Engineer: The target is a DUF3761 domain-containing protein from Solirubrobacterales, possibly a single domain of it, and the binder is a 64-residue minibinder.

Target sequence: MSHRLPLGLLAAAIGGLSLVPASASAATCSLSADDKYHKANNAKPTYTRSLKATGGASCATAKKMIGAYYKCRVSGGKGKKGRCSKKVLGYSCSEKRSNVIATQFDATATCRKGKARIVTAYTQFT

Starting binder: GREAEHKRGLALMRRLLRKYGVPEDKIEFSVFQIRMELMDKGLNAAAPDREIRRAVEEYLRKQQ

Where is the site?

Analyst: It spans a helix and loop at target K36 to H38, a stretch around T46 and Y47, the loop from N99 to A102, and strand residues Q104, T123 and F125. Every structure and binding effect here is computed, not measured. The starting binder has no reliable pose on the target.

Engineer: The first design makes L10→A in the binder's first helix. With no pose, the leucine has no known partners. What happens?

Analyst: The change is predicted to strengthen binding, and this design becomes the incumbent, the best so far and the base for further changes. A10 makes no lasting contact with the target, so any benefit is probably indirect, perhaps through how the helices sit together.

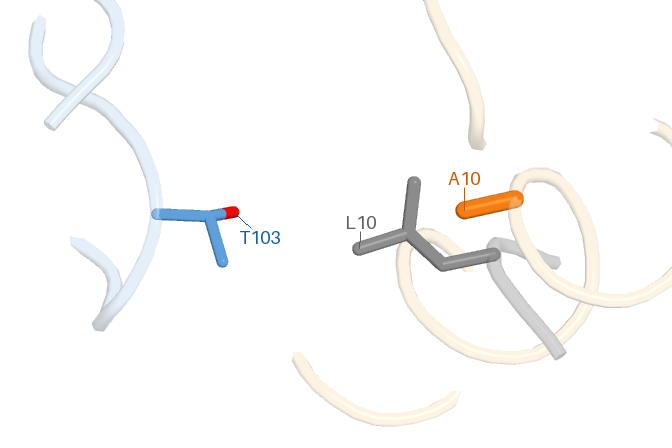
L10→A near target T103, with the old side chain in gray, the new one in orange and target residues in blue. Dashes in these pictures mark polar contacts in a single prediction; the text follows the consensus of the predictions, so the two can differ.

Engineer: In the second helix, binder F32 rests against target T46 and F125. What about F32→L?

Analyst: That is predicted to weaken binding greatly, so F32 stays. The model no longer places the binder with confidence. Leucine is smaller and lacks a flat ring, so it may cover too little of the target surface in this setting.

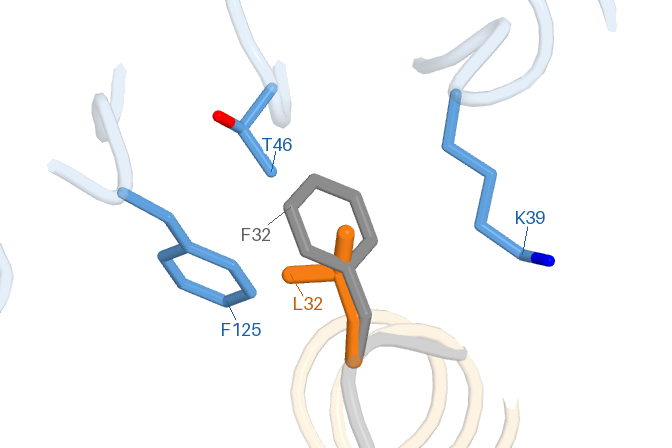
F32→L laid onto the earlier design's pose, with target K39, T46 and F125.

Engineer: Binder R35 hydrogen-bonds to target Q104 and the backbone of T103, and lies against F125. How does R35→T fare?

Analyst: It is predicted to be strongly deleterious and is dropped. No dependable pose remains. Arginine offers a long stem for packing and a tip that donates hydrogen bonds, and threonine is probably too short for either job.

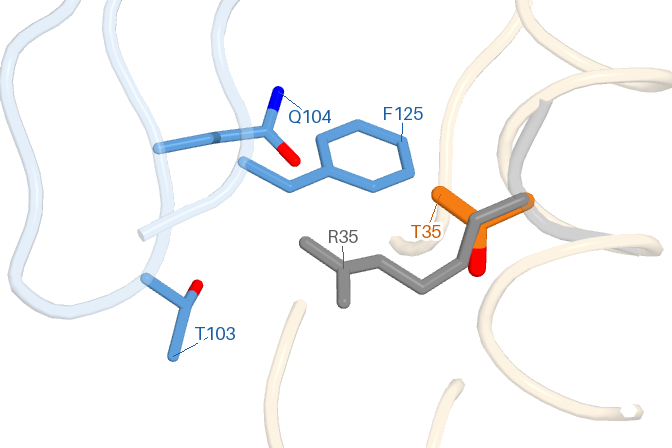
R35→T laid onto the earlier design's pose, with target T103, Q104 and F125.

Engineer: Binder Q33 has no persistent partner on the target. What does Q33→R do?

Analyst: It is predicted to weaken binding, and the incumbent stands. The pose becomes uncertain, which the contacts don't explain. An added positive charge might be unwelcome near the target's lysines, but that is a guess.

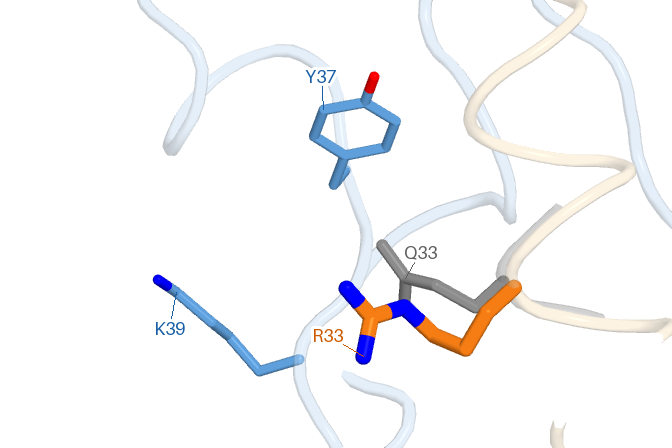
Q33→R with target Y37 and K39.

Engineer: In the first helix, binder E3 touches target I101 and A102 and hydrogen-bonds to the A102 backbone. And E3→K?

Analyst: The reversal is predicted to weaken binding sharply, so E3 is kept. The variant finds no settled position. Glutamate can accept a hydrogen bond from a backbone NH and lysine cannot, so an anchor on this loop is probably lost.

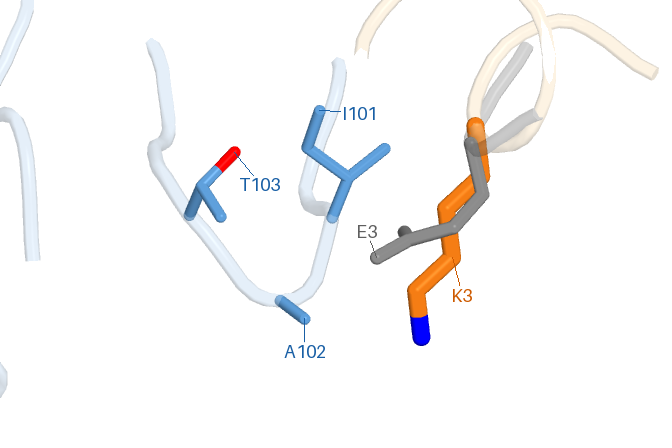
E3→K laid onto the earlier design's pose, with target I101, A102 and T103.

Engineer: Now R35→I with M39→V. Binder R35 reaches target T103, Q104 and F125, while binder M39 nestles against target Y47, R49 and T123.

Analyst: The pair is predicted to be highly deleterious, and neither change is retained. The pose is unresolved. Both replacements are shorter and branch near the backbone, which may cost reach and helix stability, though their effects can't be separated.

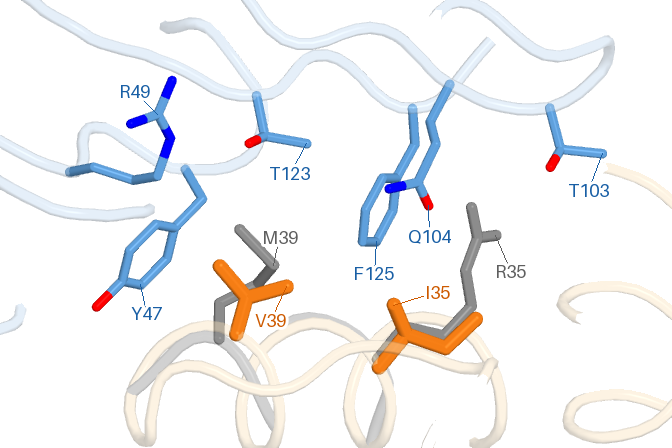
R35→I and M39→V laid onto the earlier design's pose, with target Y47, R49, T103, Q104, T123 and F125.

Engineer: What if F32→R and R35→F trade the ring and the charge? Both original residues touch target F125, with F32 also on target T46 and R35 bonded to target T103 and Q104.

Analyst: The swap is predicted to weaken binding severely and is discarded. There is no trustworthy pose. Phenylalanine can't make arginine's hydrogen bonds, and a charge may suit the packing at binder position 32 poorly. Either could be responsible.

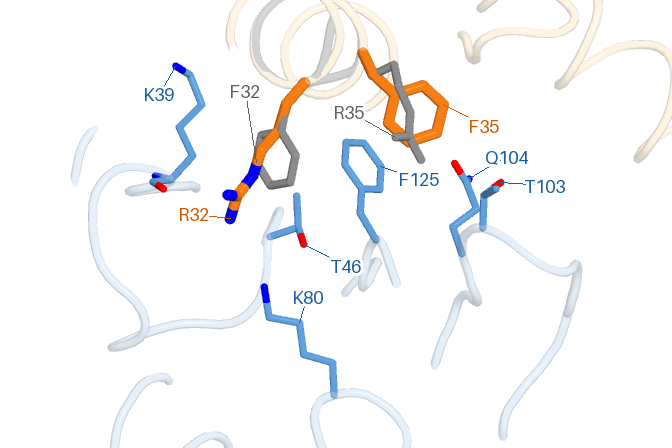
F32→R and R35→F laid onto the earlier design's pose, with target K39, T46, K80, T103, Q104 and F125.

Engineer: Next are E3→V and R35→Q. Binder E3 holds target I101 and A102, and R35 holds target T103, Q104 and F125.

Analyst: Together they are predicted to be very deleterious, leaving the incumbent in place. The binder's placement is again doubtful. Valine's side chain can't hydrogen-bond, and glutamine is shorter than arginine and uncharged, so both anchors may suffer.

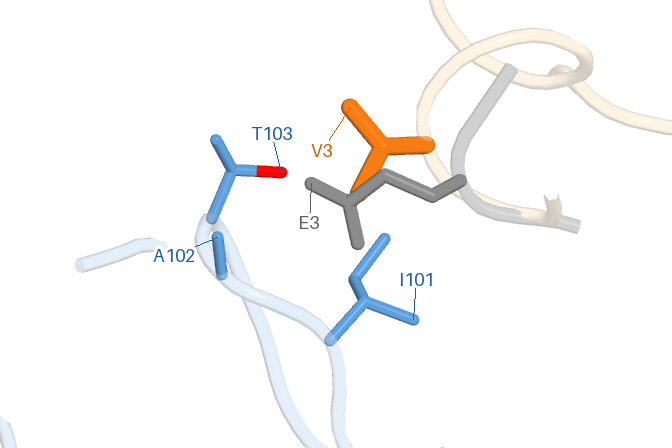
E3→V with target I101, A102 and T103.

Engineer: How about E5→R in the first helix and D25→S in the second? Neither binder residue keeps in touch with the target.

Analyst: This design is predicted to strengthen binding and takes over as the incumbent. R5 and S25 make no stable contacts either. The binder's overall charge or helix stability may matter, but the interface offers no explanation, and neither change can be credited alone.

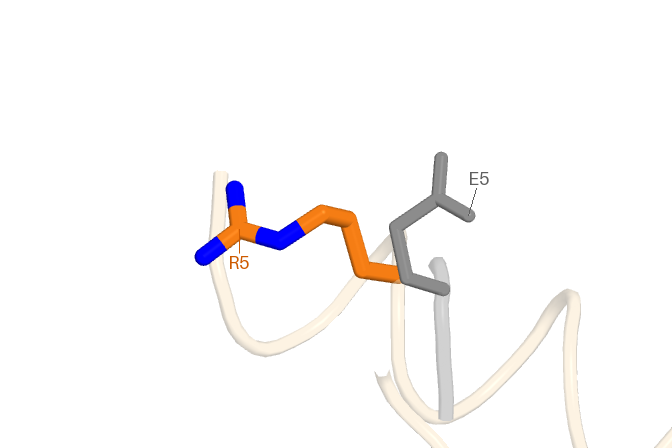
E5→R, with no target residue close enough to be drawn.

Engineer: On this incumbent, binder F32 lies against target H38 and F125. What does F32→L do here?

Analyst: It is predicted to weaken binding heavily, and F32 remains. Confidence in the pose is lost, suggesting that the smaller leucine still can't replace the ring with these neighbors around it.

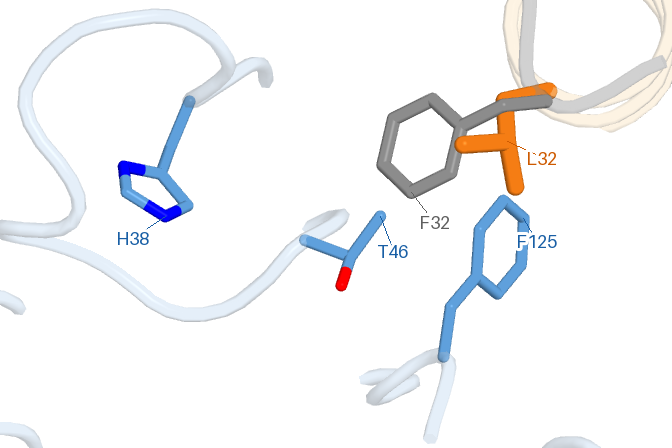
F32→L with target H38, T46 and F125.

Engineer: Binder D40 touches target Y47 and hydrogen-bonds to it. What comes of D40→K?

Analyst: It is predicted to be neutral, so the incumbent keeps D40. K40 lies against target Y37 and Y47 and hydrogen-bonds to Y37. Tyrosine's hydroxyl can both donate and accept, which may let opposite charges serve about equally well.

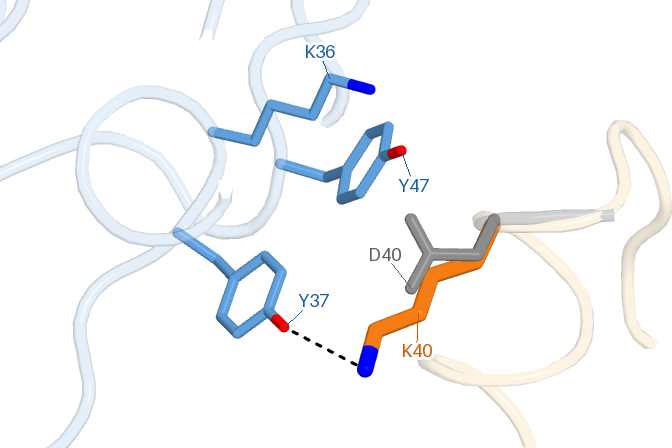
D40→K with target K36, Y37 and Y47.

Engineer: Binder F29, in the second helix, has no regular contact with the target. What about F29→N?

Analyst: This one is predicted to be beneficial, and N29 joins the incumbent. It has no regular contact either. Replacing an unused hydrophobic ring with a polar group might favor the fold or the pose, though the contacts don't show how.

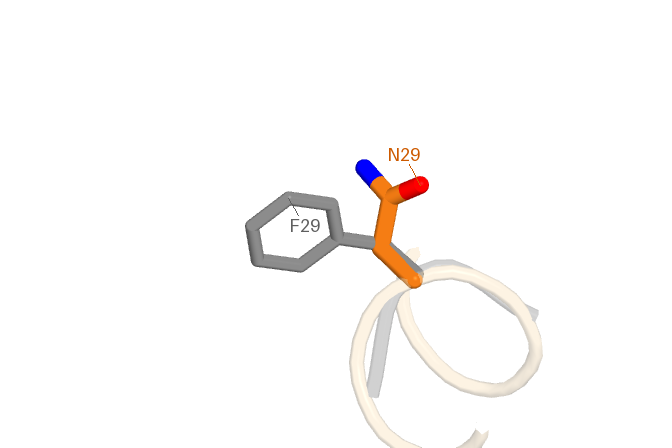
F29→N, with no target residue close enough to be drawn.

Engineer: Then come E3→K and R35→K. Binder E3 meets target I101 and the A102 backbone, and R35 still meets target T103, Q104 and F125.

Analyst: The two lysines are predicted to weaken binding drastically, and neither is carried forward. No clear pose emerges. E3→K is already damaging alone in an earlier design, so this says little about whether lysine can stand in for R35.

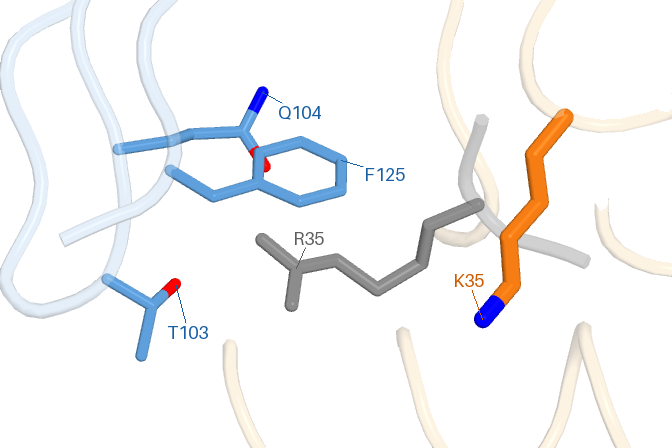
R35→K with target T103, Q104 and F125.

Engineer: Binder M36 sits among target Y37, T46 and F125. How does M36→F turn out?

Analyst: It is predicted to be strongly deleterious, so M36 stays. F36 touches target Y37 and T46 but not F125, while binder M39 moves from target R49 to F125. The rigid ring may be crowded where flexible methionine fits, particularly with binder F32 one helical turn away.

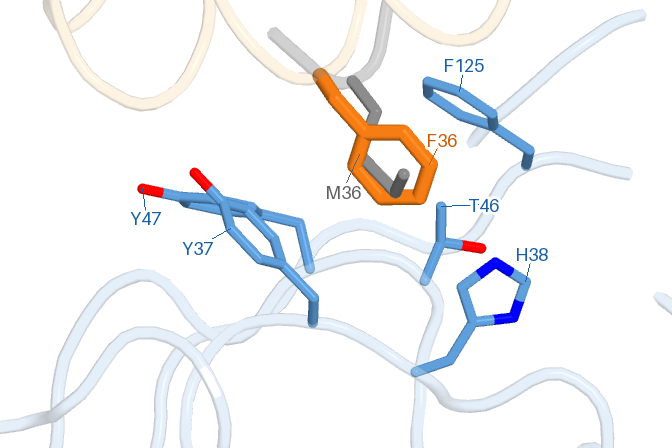
M36→F with target Y37, H38, T46, Y47 and F125.

Engineer: What of R35→M with M39→Y? Binder R35 engages target T103, Q104 and F125, and binder M39 engages target Y47, R49 and T123.

Analyst: That combination is predicted to weaken binding greatly and is set aside. It yields no convincing pose. Methionine lacks arginine's hydrogen-bonding tip, and tyrosine may be too bulky at binder position 39, but the cost can't be divided between them.

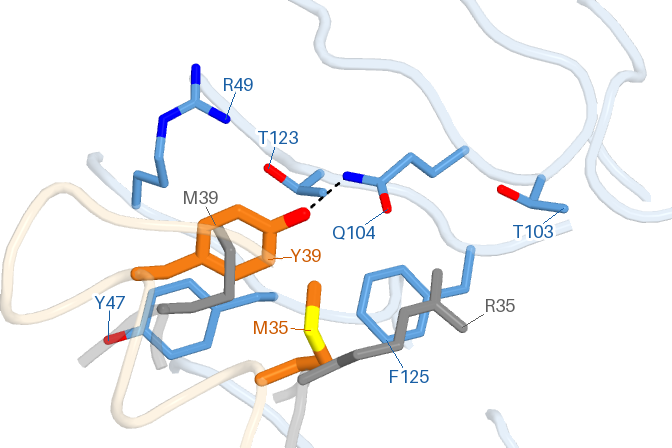
R35→M and M39→Y laid onto the earlier design's pose, with target Y47, R49, T103, Q104, T123 and F125.

Engineer: This design combines F32→L and M36→F. In the incumbent, binder F32 touches target F125, and binder M36 touches target Y37, T46 and F125.

Analyst: The pair is predicted to strengthen binding and becomes the incumbent, although each change fares badly alone. L32 keeps contact with target F125, and F36 reaches target Y37, T46 and Y47. Binder M39 gains target F125, and both M39 and D40 gain backbone hydrogen bonds with target Y47. In exchange, binder R2 loses its hydrogen bond to target N99, R35 loses its bond to target T103, and M39 leaves target R49.

The two changes probably compensate for each other. Leucine may make room for the new ring, while that ring makes up for the packing leucine gives away.

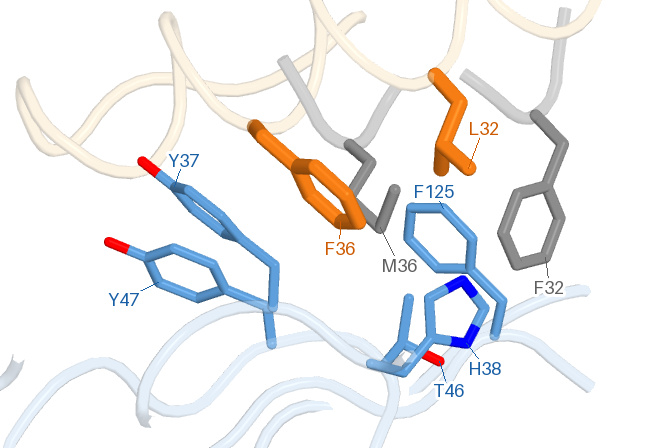
F32→L and M36→F with target Y37, H38, T46, Y47 and F125.

Engineer: Now H6→V and D40→M. Binder H6 leans on target I101. D40 now forms a salt bridge with target K36, and touches and hydrogen-bonds to target Y37 and Y47.

Analyst: These are predicted to be severely deleterious, so H6 and D40 remain. The pose can't be pinned down. Methionine gives up the polar side-chain bonds, and valine may fall short of target I101. Since lysine is tolerated at binder position 40 in an earlier design, any need there may be for polarity more than negative charge.

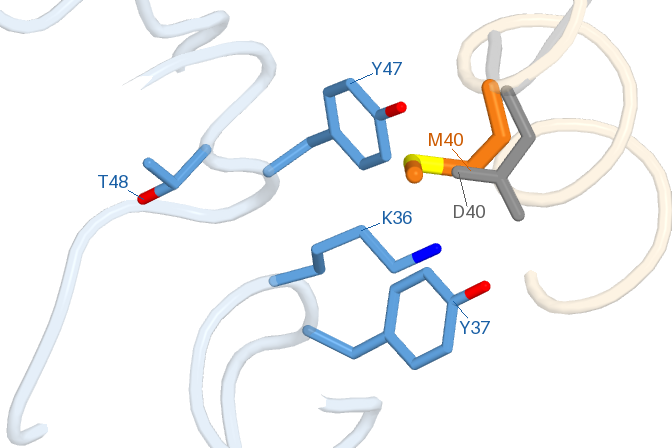
D40→M laid onto the earlier design's pose, with target K36, Y37, Y47 and T48.

Engineer: Binder F36 is in contact with target Y37, T46 and Y47. What does F36→H give?

Analyst: Histidine is predicted to weaken binding, and F36 is retained. H36 still touches both target tyrosines and hydrogen-bonds to the T46 backbone. That bond apparently doesn't repay putting a smaller, more polar ring against this aromatic patch.

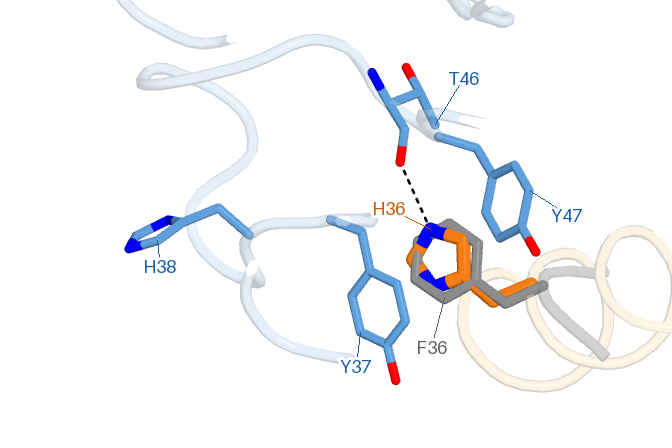
F36→H with target Y37, H38, T46 and Y47.

Engineer: Which design is best overall?

Analyst: The one carrying E5→R, L10→A, D25→S, F29→N, F32→L and M36→F. It is predicted to bind far more strongly than the start, with a confidently modelled interface.

Final binder: GREARHKRGAALMRRLLRKYGVPESKIENSVLQIRFELMDKGLNAAAPDREIRRAVEEYLRKQQ

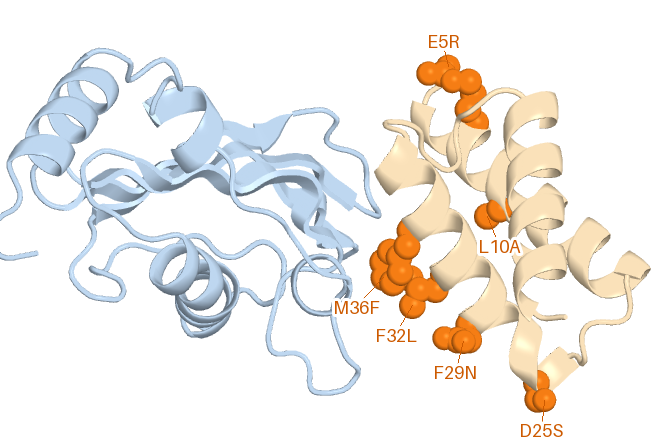
The whole final complex, with the target in pale blue, the binder in pale orange and side chains that differ from the start as orange spheres.

Engineer: So what does this target want from a binder?

Analyst: On the first helix, the predictions favor R2, E3 and H6 against target I101, with E3 accepting a hydrogen bond from the A102 backbone. On the second, they favor a long hydrogen-bond donor, R35, that reaches target Q104 and lies along F125.

They also favor hydrophobic packing, with binder L32 on target F125, F36 against target Y37, T46 and Y47, and flexible M39 on target Y47, T123 and F125. Binder D40 adds polar bonds to target K36, Y37 and Y47. The evidence for H6 and M39 is less direct, since they change only alongside other residues.

The predictions argue against lysine at binder position 3, a short side chain at 35, arginine at 33 and histidine at 36. Binder positions 32 and 36 are best chosen together: one phenylalanine between them is favored over two or none, and leucine at 32 with phenylalanine at 36 does best.